# A minibinder on the helix and strands of a thioredoxin-like fold

The surface this minibinder covers belongs to a thioredoxin-like fold domain-containing protein. It comprises one face of a helix, the largely hydrophobic strands beside it, and the loops around them. Every structure and binding effect described here is predicted by computation rather than measured.

Target sequence: MQFVITTTFVRGYMSKKAVFYHAGCPVCVDAEKNVANALDRSRYSVEIVHLGEQKGRITEAEAAGVKSVPALVLEGQPFHINFGAGLDALK

Starting binder, 94 residues: GKSMKISKKRLKKNIKIIKEKLEEEKKKGIKITKDEIEALKVLEEILKEEDEEKRTKLFRKYFKGSPKLMTALLVIAIKLRIKNDDLLEMIVNN

Predicted starting complex, target first:
């Protein structure tokens, strides 16, 4: 029985990864605001990636299973918000 | 592409959990968005469909056809942040 302190100090190391991929479309703006605001920043390391501006990260998104944007990759699992044109349109 | 069908039992459980969470937020003074309310209403309409395959098609029609509703459902799932694997699986697999 040692430490509440141990629990507090590991919170940062137990942060889970969330990456929101988008391309700046009107659907993306609304979704980014709502999804990013819902993520608890004490539990999630949240990164927002604009694939139109950072095209070098399109491959990363494809490897994570992203097929269209906007999409949230939460702990490695992709959740698509829009099911329209694929990432090829951004290349 | 997933082919998970939406069972009535699992959907009813998820709706109950969502309702409880939204009521907790109301008590705390947290504003519930119109899209969150609508997403819950859509789930309740889907629950009325007795045929499992038709229920799955309705989920796809309403949520995959509406980025606003899909966003709201994802936001609800995030807010639950608990062991609601059934809701996350329903979103991922449809």
């Amino acid at each position: 029985m040692q430490f509440v302190i141990t629990t507090t100090f590991v919170r940062g190391y137990m942060s889970k990864k969330a990456v929101f991929y988008h391309a700046g479309c009107p659907v993306c703006v609304d979704a980014e605001k709502n999804v990013a605001n819902a993520l608890d920043r004490s539990r999630y390391s949240v990164e927002i990636v604009h694939l139109g501006e950072q095209k070098g990260r399109i491959t990363e998104a494809e490897a994570a299973g992203v097929k269209s944007v906007p999409a949230l990759v939460l702990e490695g699992q992709p959740f698509h918000i829009n099911f329209g044109a694929g990432l090829d349109a951004l290349k | 592409g997933k082919s998970m069908k939406i069972s009535k039992k699992r959907l009813k459980k998820n709706i109950k959990i969502i309702k409880e969470k939204l009521e907790e937020e109301k008590k705390k003074g947290i504003k519930i968005t119109k899209d969150e309310i609508e997403a819950l209403k859509v789930l309740e309409e889907i629950l009325k469909e007795e045929d499992e395959e038709k229920r799955t098609k309705l989920f796809r029609k309403y949520f995959k056809g509406s980025p606003k509703l899909m966003t709201a459902l994802l936001v609800i799932a995030i807010k639950l942040r608990i062991k609601n694997d059934d809701l996350l699986e329903m979103i991922v697999n449809n």

Swaps always refer to the binder. Each variant is made from, and compared with, the running best, initially the starting design.

## The target's strands and the F83 loop

The first variant is K64D/M70T/V92W. Binder K64 rests on target F83, M70 on target I81 and F83, and V92 on target Q77 and F79. Predicted affinity falls steeply. No reliable pose emerges, and this variant alone cannot apportion the loss among its swaps.

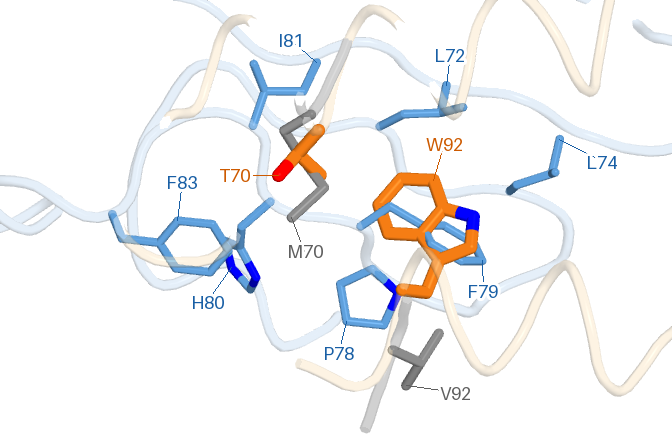
V92W and M70T laid onto the earlier pose near target F79, I81 and F83, with old side chains gray, new ones orange and target residues blue. In every panel, a dashed line is a polar contact in that particular model; the text goes by what most predictions agree on, which may be fewer bonds.

K64F puts an aromatic ring in place of the helix 3 lysine that lies against target F83. The variant comes out far behind in the prediction. The binder cannot be placed with confidence, suggesting that a hydrophobic partner for F83 is not enough.

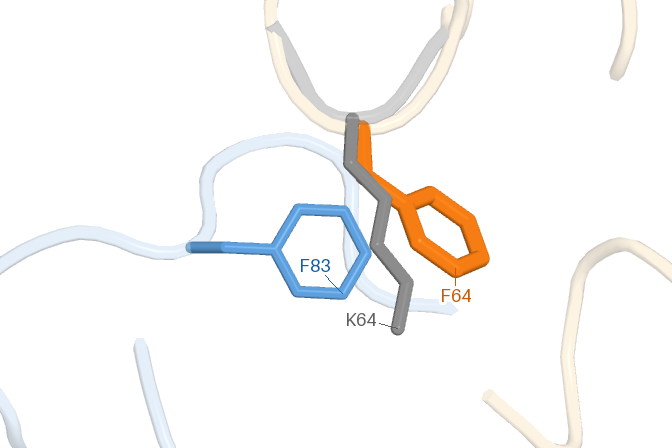
K64F beside target F83, laid onto the earlier pose.

M70R/L74F/L88F changes the methionine on target I81 and F83, the helix 4 leucine on target L72, F79 and I81, and the helix 5 leucine on target F79. The combination is predicted to be deleterious. R70 keeps its neighbours and hydrogen-bonds to the backbone of target H80, F74 trades target L72 for H80, and F88 adds target L74, while binder V92 loses target Q77. The larger side chains may fit less well despite their new contacts, though none is tested alone.

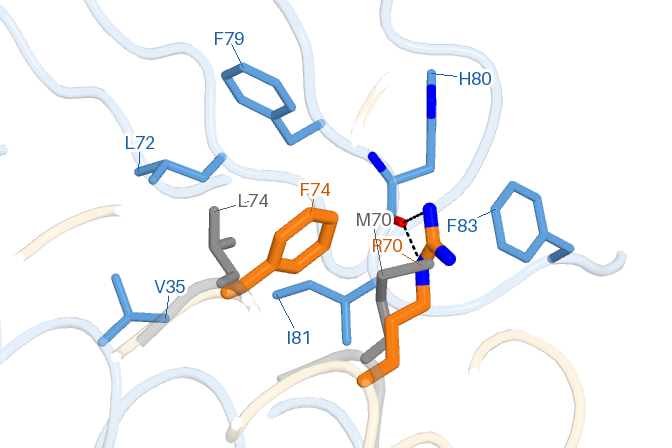
L74F and M70R among target L72, F79, H80, I81 and F83.

K64D, now on its own, shortens the side chain on target F83 and reverses its charge. It is predicted to be very harmful. There is no dependable pose, so this swap could by itself account for the first variant's loss.

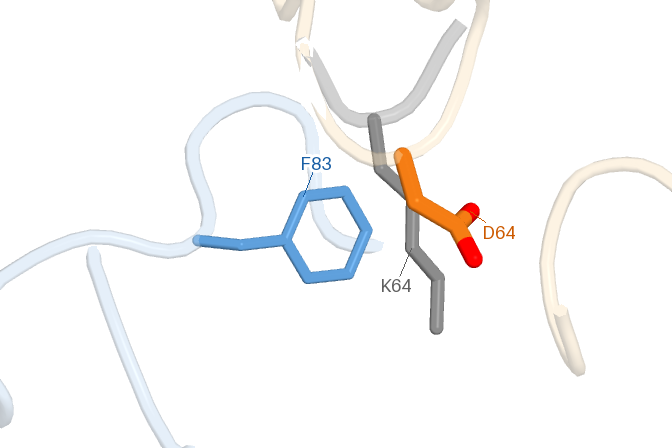
K64D overlaid on the earlier pose next to target F83.

K64R keeps a long, positive side chain against target F83. Predicted affinity rises, and this variant becomes the running best. Arginine touches the same residue as lysine, but its flat guanidinium group may lie more favorably against the ring.

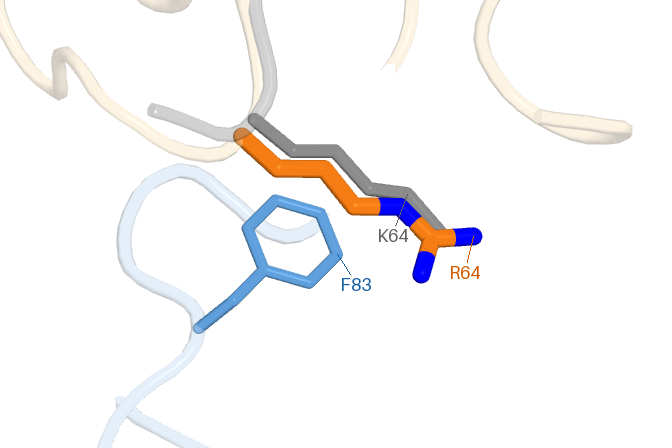
K64R next to target F83.

R64W exchanges that arginine on target F83 for tryptophan. The prediction puts it far behind. Tryptophan still reaches F83, but binder V75 loses target V35 and binder R81 loses a hydrogen bond to target Y44. Taken together, the swaps at position 64 suggest a need for length, flexibility and positive charge, perhaps for a cation–π interaction.

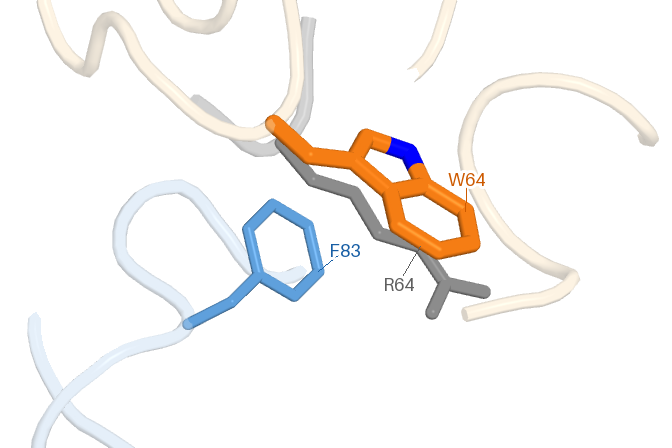
R64W next to target F83.

## The loop at target R43

I82E places an acid in a binder loop, where isoleucine leans on target R43. The swap is predicted to be beneficial and joins R64 in the running best. Glutamate preserves the packing and adds a salt bridge to R43, which probably explains the gain.

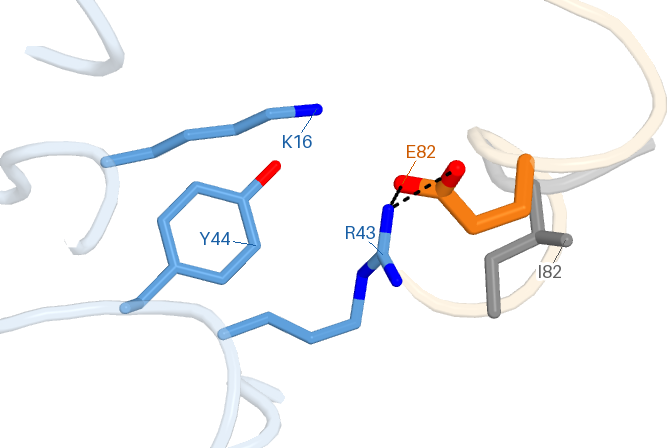
I82E with target K16, R43 and Y44.

## The target helix around A31

T71D introduces a charge on binder helix 4, where threonine sits against target A31. Predicted affinity drops sharply. No trustworthy pose is found, plausibly because a carboxylate is costly to bury against alanine.

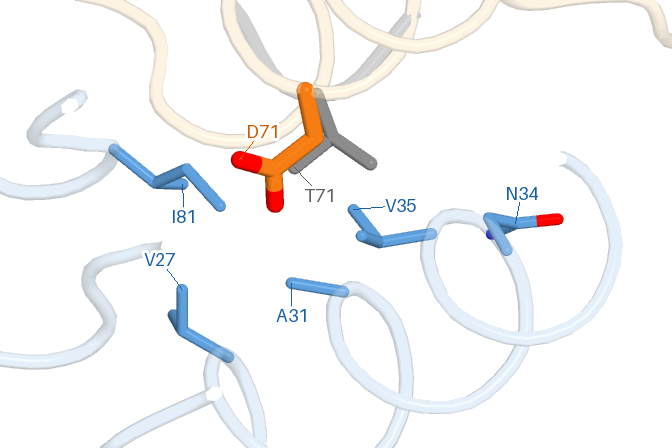
T71D laid onto the earlier pose near target V27, A31, N34 and V35.

T71Y replaces the same threonine on target A31 with a large polar ring. This is predicted to be strongly deleterious. Tyrosine hydrogen-bonds to target D30 and N34 and reaches across to target I81 and N82, but the pose shifts: binder R64 leaves target F83, and binder P67 moves from target V27 to H80 and N82. The ring seems to make room for itself by displacing the binder.

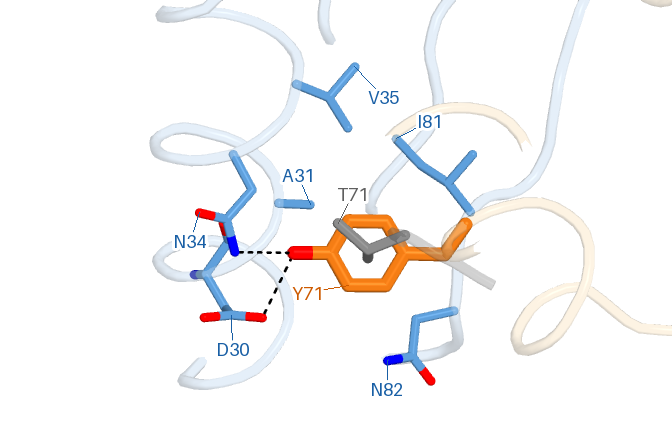
T71Y among target D30, A31, N34, I81 and N82.

With T71F, the threonine facing target A31 becomes a ring without a hydroxyl. The variant finishes far behind in the prediction. Phenylalanine contacts target A31, N34, V35 and I81. Although contacts also form elsewhere, binder M70 loses target F83 and binder L74 loses target I81. The three swaps at position 71 point to a space suited to a small, uncharged residue.

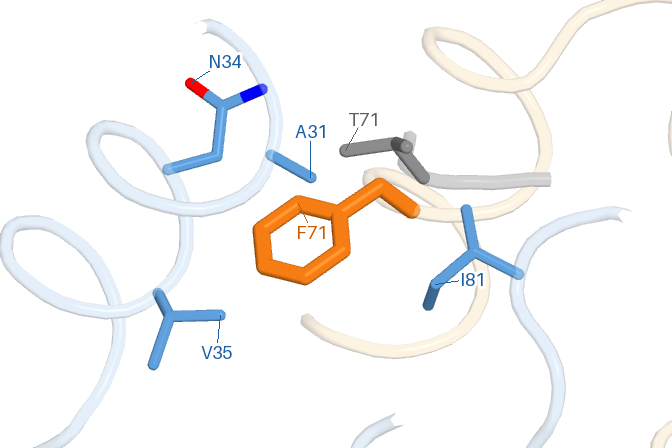
T71F among target A31, N34, V35 and I81.

## The flanks at target F79 and V27

I91K substitutes lysine for the helix 5 isoleucine lying on target F79. The predicted fall in affinity is large. Lysine finds no lasting partner, binder V75 loses target V35, and binder V92 loses target Q77. Hydrophobic packing on F79 probably helps to seat the wider interface.

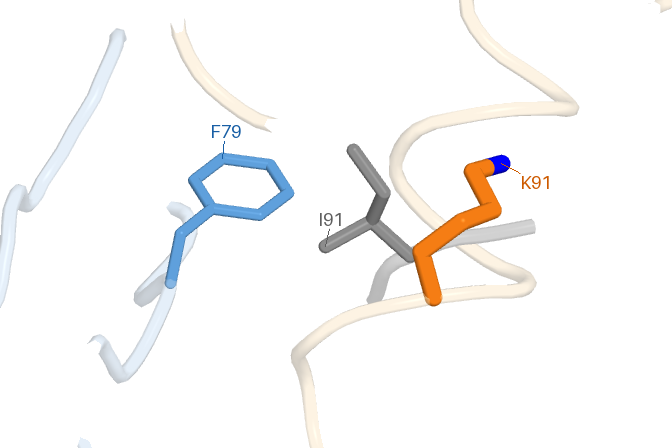
I91K beside target F79.

P67G removes the helix 4 proline ring that touches target V27. It is predicted to be highly harmful. Glycine only grazes target I81, and both the lost packing and a more flexible backbone may contribute.

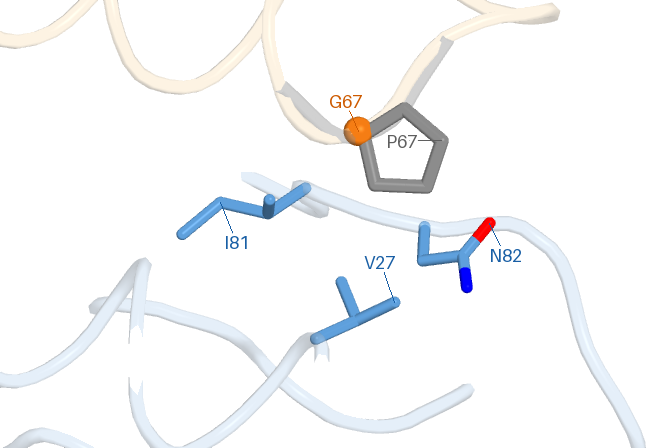
P67G with target V27, I81 and N82.

## The central face and its charged rim

M70N/V75W/E82D alters the methionine on target I81 and F83, the valine on target N34, V35 and A38, and the glutamate paired with target R43. This variant comes out far behind in the prediction. Its pose is uncertain. Crowding by tryptophan and the loss of methionine's hydrophobic contact are both plausible causes.

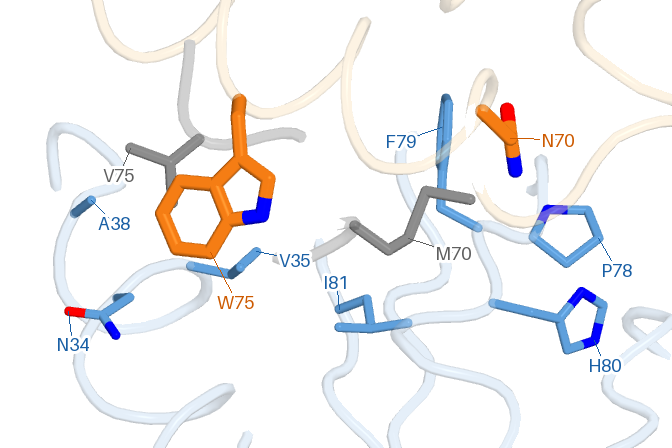
V75W and M70N with target N34, V35, A38, F79 and I81.

E82D alone shortens the acid that packs and pairs with target R43. The change is predicted to be neutral, and the running best keeps E82. Aspartate gives up the packing but retains the salt bridge, so the polar interaction appears to matter more than length. This also implicates M70N, V75W or both in the preceding loss.

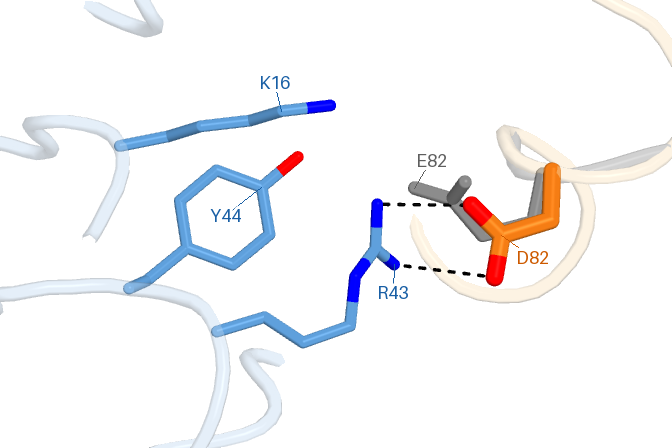
E82D with target K16, R43 and Y44.

K68H/L74M/L88V changes a lysine that only brushes target D30, the leucine on target L72, F79 and I81, and the helix 5 leucine on target F79. Affinity is predicted to fall greatly. No convincing pose remains. The leucines' shapes may matter as well as their hydrophobicity, but their effects cannot be separated from that of K68H.

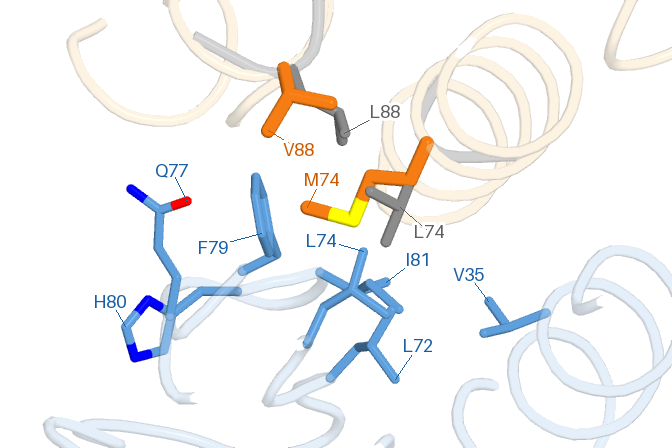
L74M and L88V laid onto the earlier pose near target L72, F79 and I81.

I30K/E82Y/V92A replaces a loop isoleucine with no stable target contact, the glutamate bridging to target R43, and the valine on target Q77 and F79. The variant comes out ahead in the prediction and becomes the running best. K30 likewise has no steady partner, and A92 keeps valine's neighbours. Y82 gives up the salt bridge, lies against target K16 and R43, and hydrogen-bonds to target E75. Elsewhere, binder K79 gains target A38 and binder R81 loses target L74. Tyrosine may offer another way to engage this charged patch with a polar group, but no single swap can be credited.

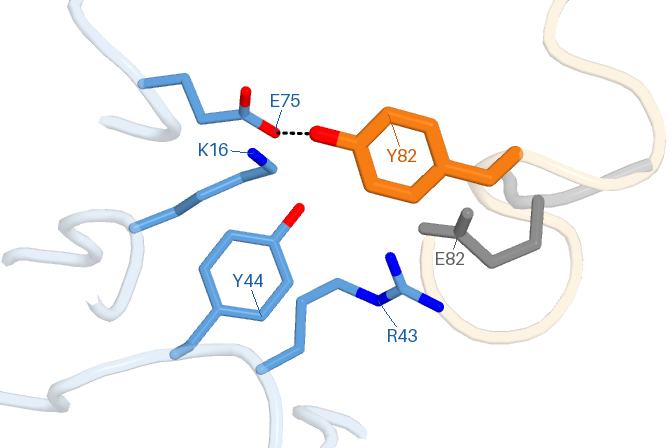
E82Y among target K16, R43, Y44 and E75.

## The interface as a whole

This last variant is the best overall. It differs from the start by I30K/K64R/I82Y/V92A and is far ahead of it in the prediction, with a confidently modelled interface.

Final binder: GKSMKISKKRLKKNIKIIKEKLEEEKKKGKKITKDEIEALKVLEEILKEEDEEKRTKLFRKYFRGSPKLMTALLVIAIKLRYKNDDLLEMIANN

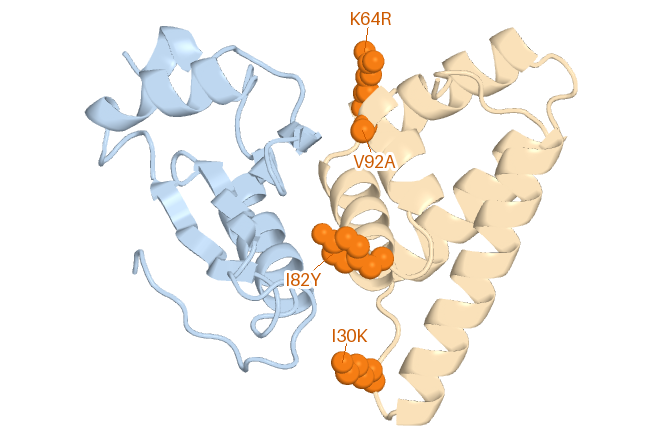
The final complex, with the target pale blue, the binder pale orange and side chains that differ from the start as orange spheres.

The predictions favor a closely fitted, mostly hydrophobic centre. On binder helix 4, P67, T71, V75 and I78 follow the target helix, while M70 and L74 cover the target's strands and F83 loop. On helix 5, L88, I91 and a small residue at 92 gather around target F79. Single swaps support proline at 67, a small uncharged residue at 71 and a hydrophobic one at 91. Evidence for the other central positions comes from combined swaps or contacts alone.

At the edges, the predictions favor a long positive side chain, preferably arginine, at binder position 64 against target F83. At position 82 they favor a polar partner for the patch around target R43, either an acid or, alongside its accompanying swaps, tyrosine. They disfavor acids or aromatic rings at binder positions 64 and 71, glycine at 67 and lysine at 91. Added bulk in the centre also warrants caution, since a larger residue can gain contacts of its own while the design as a whole loses predicted affinity.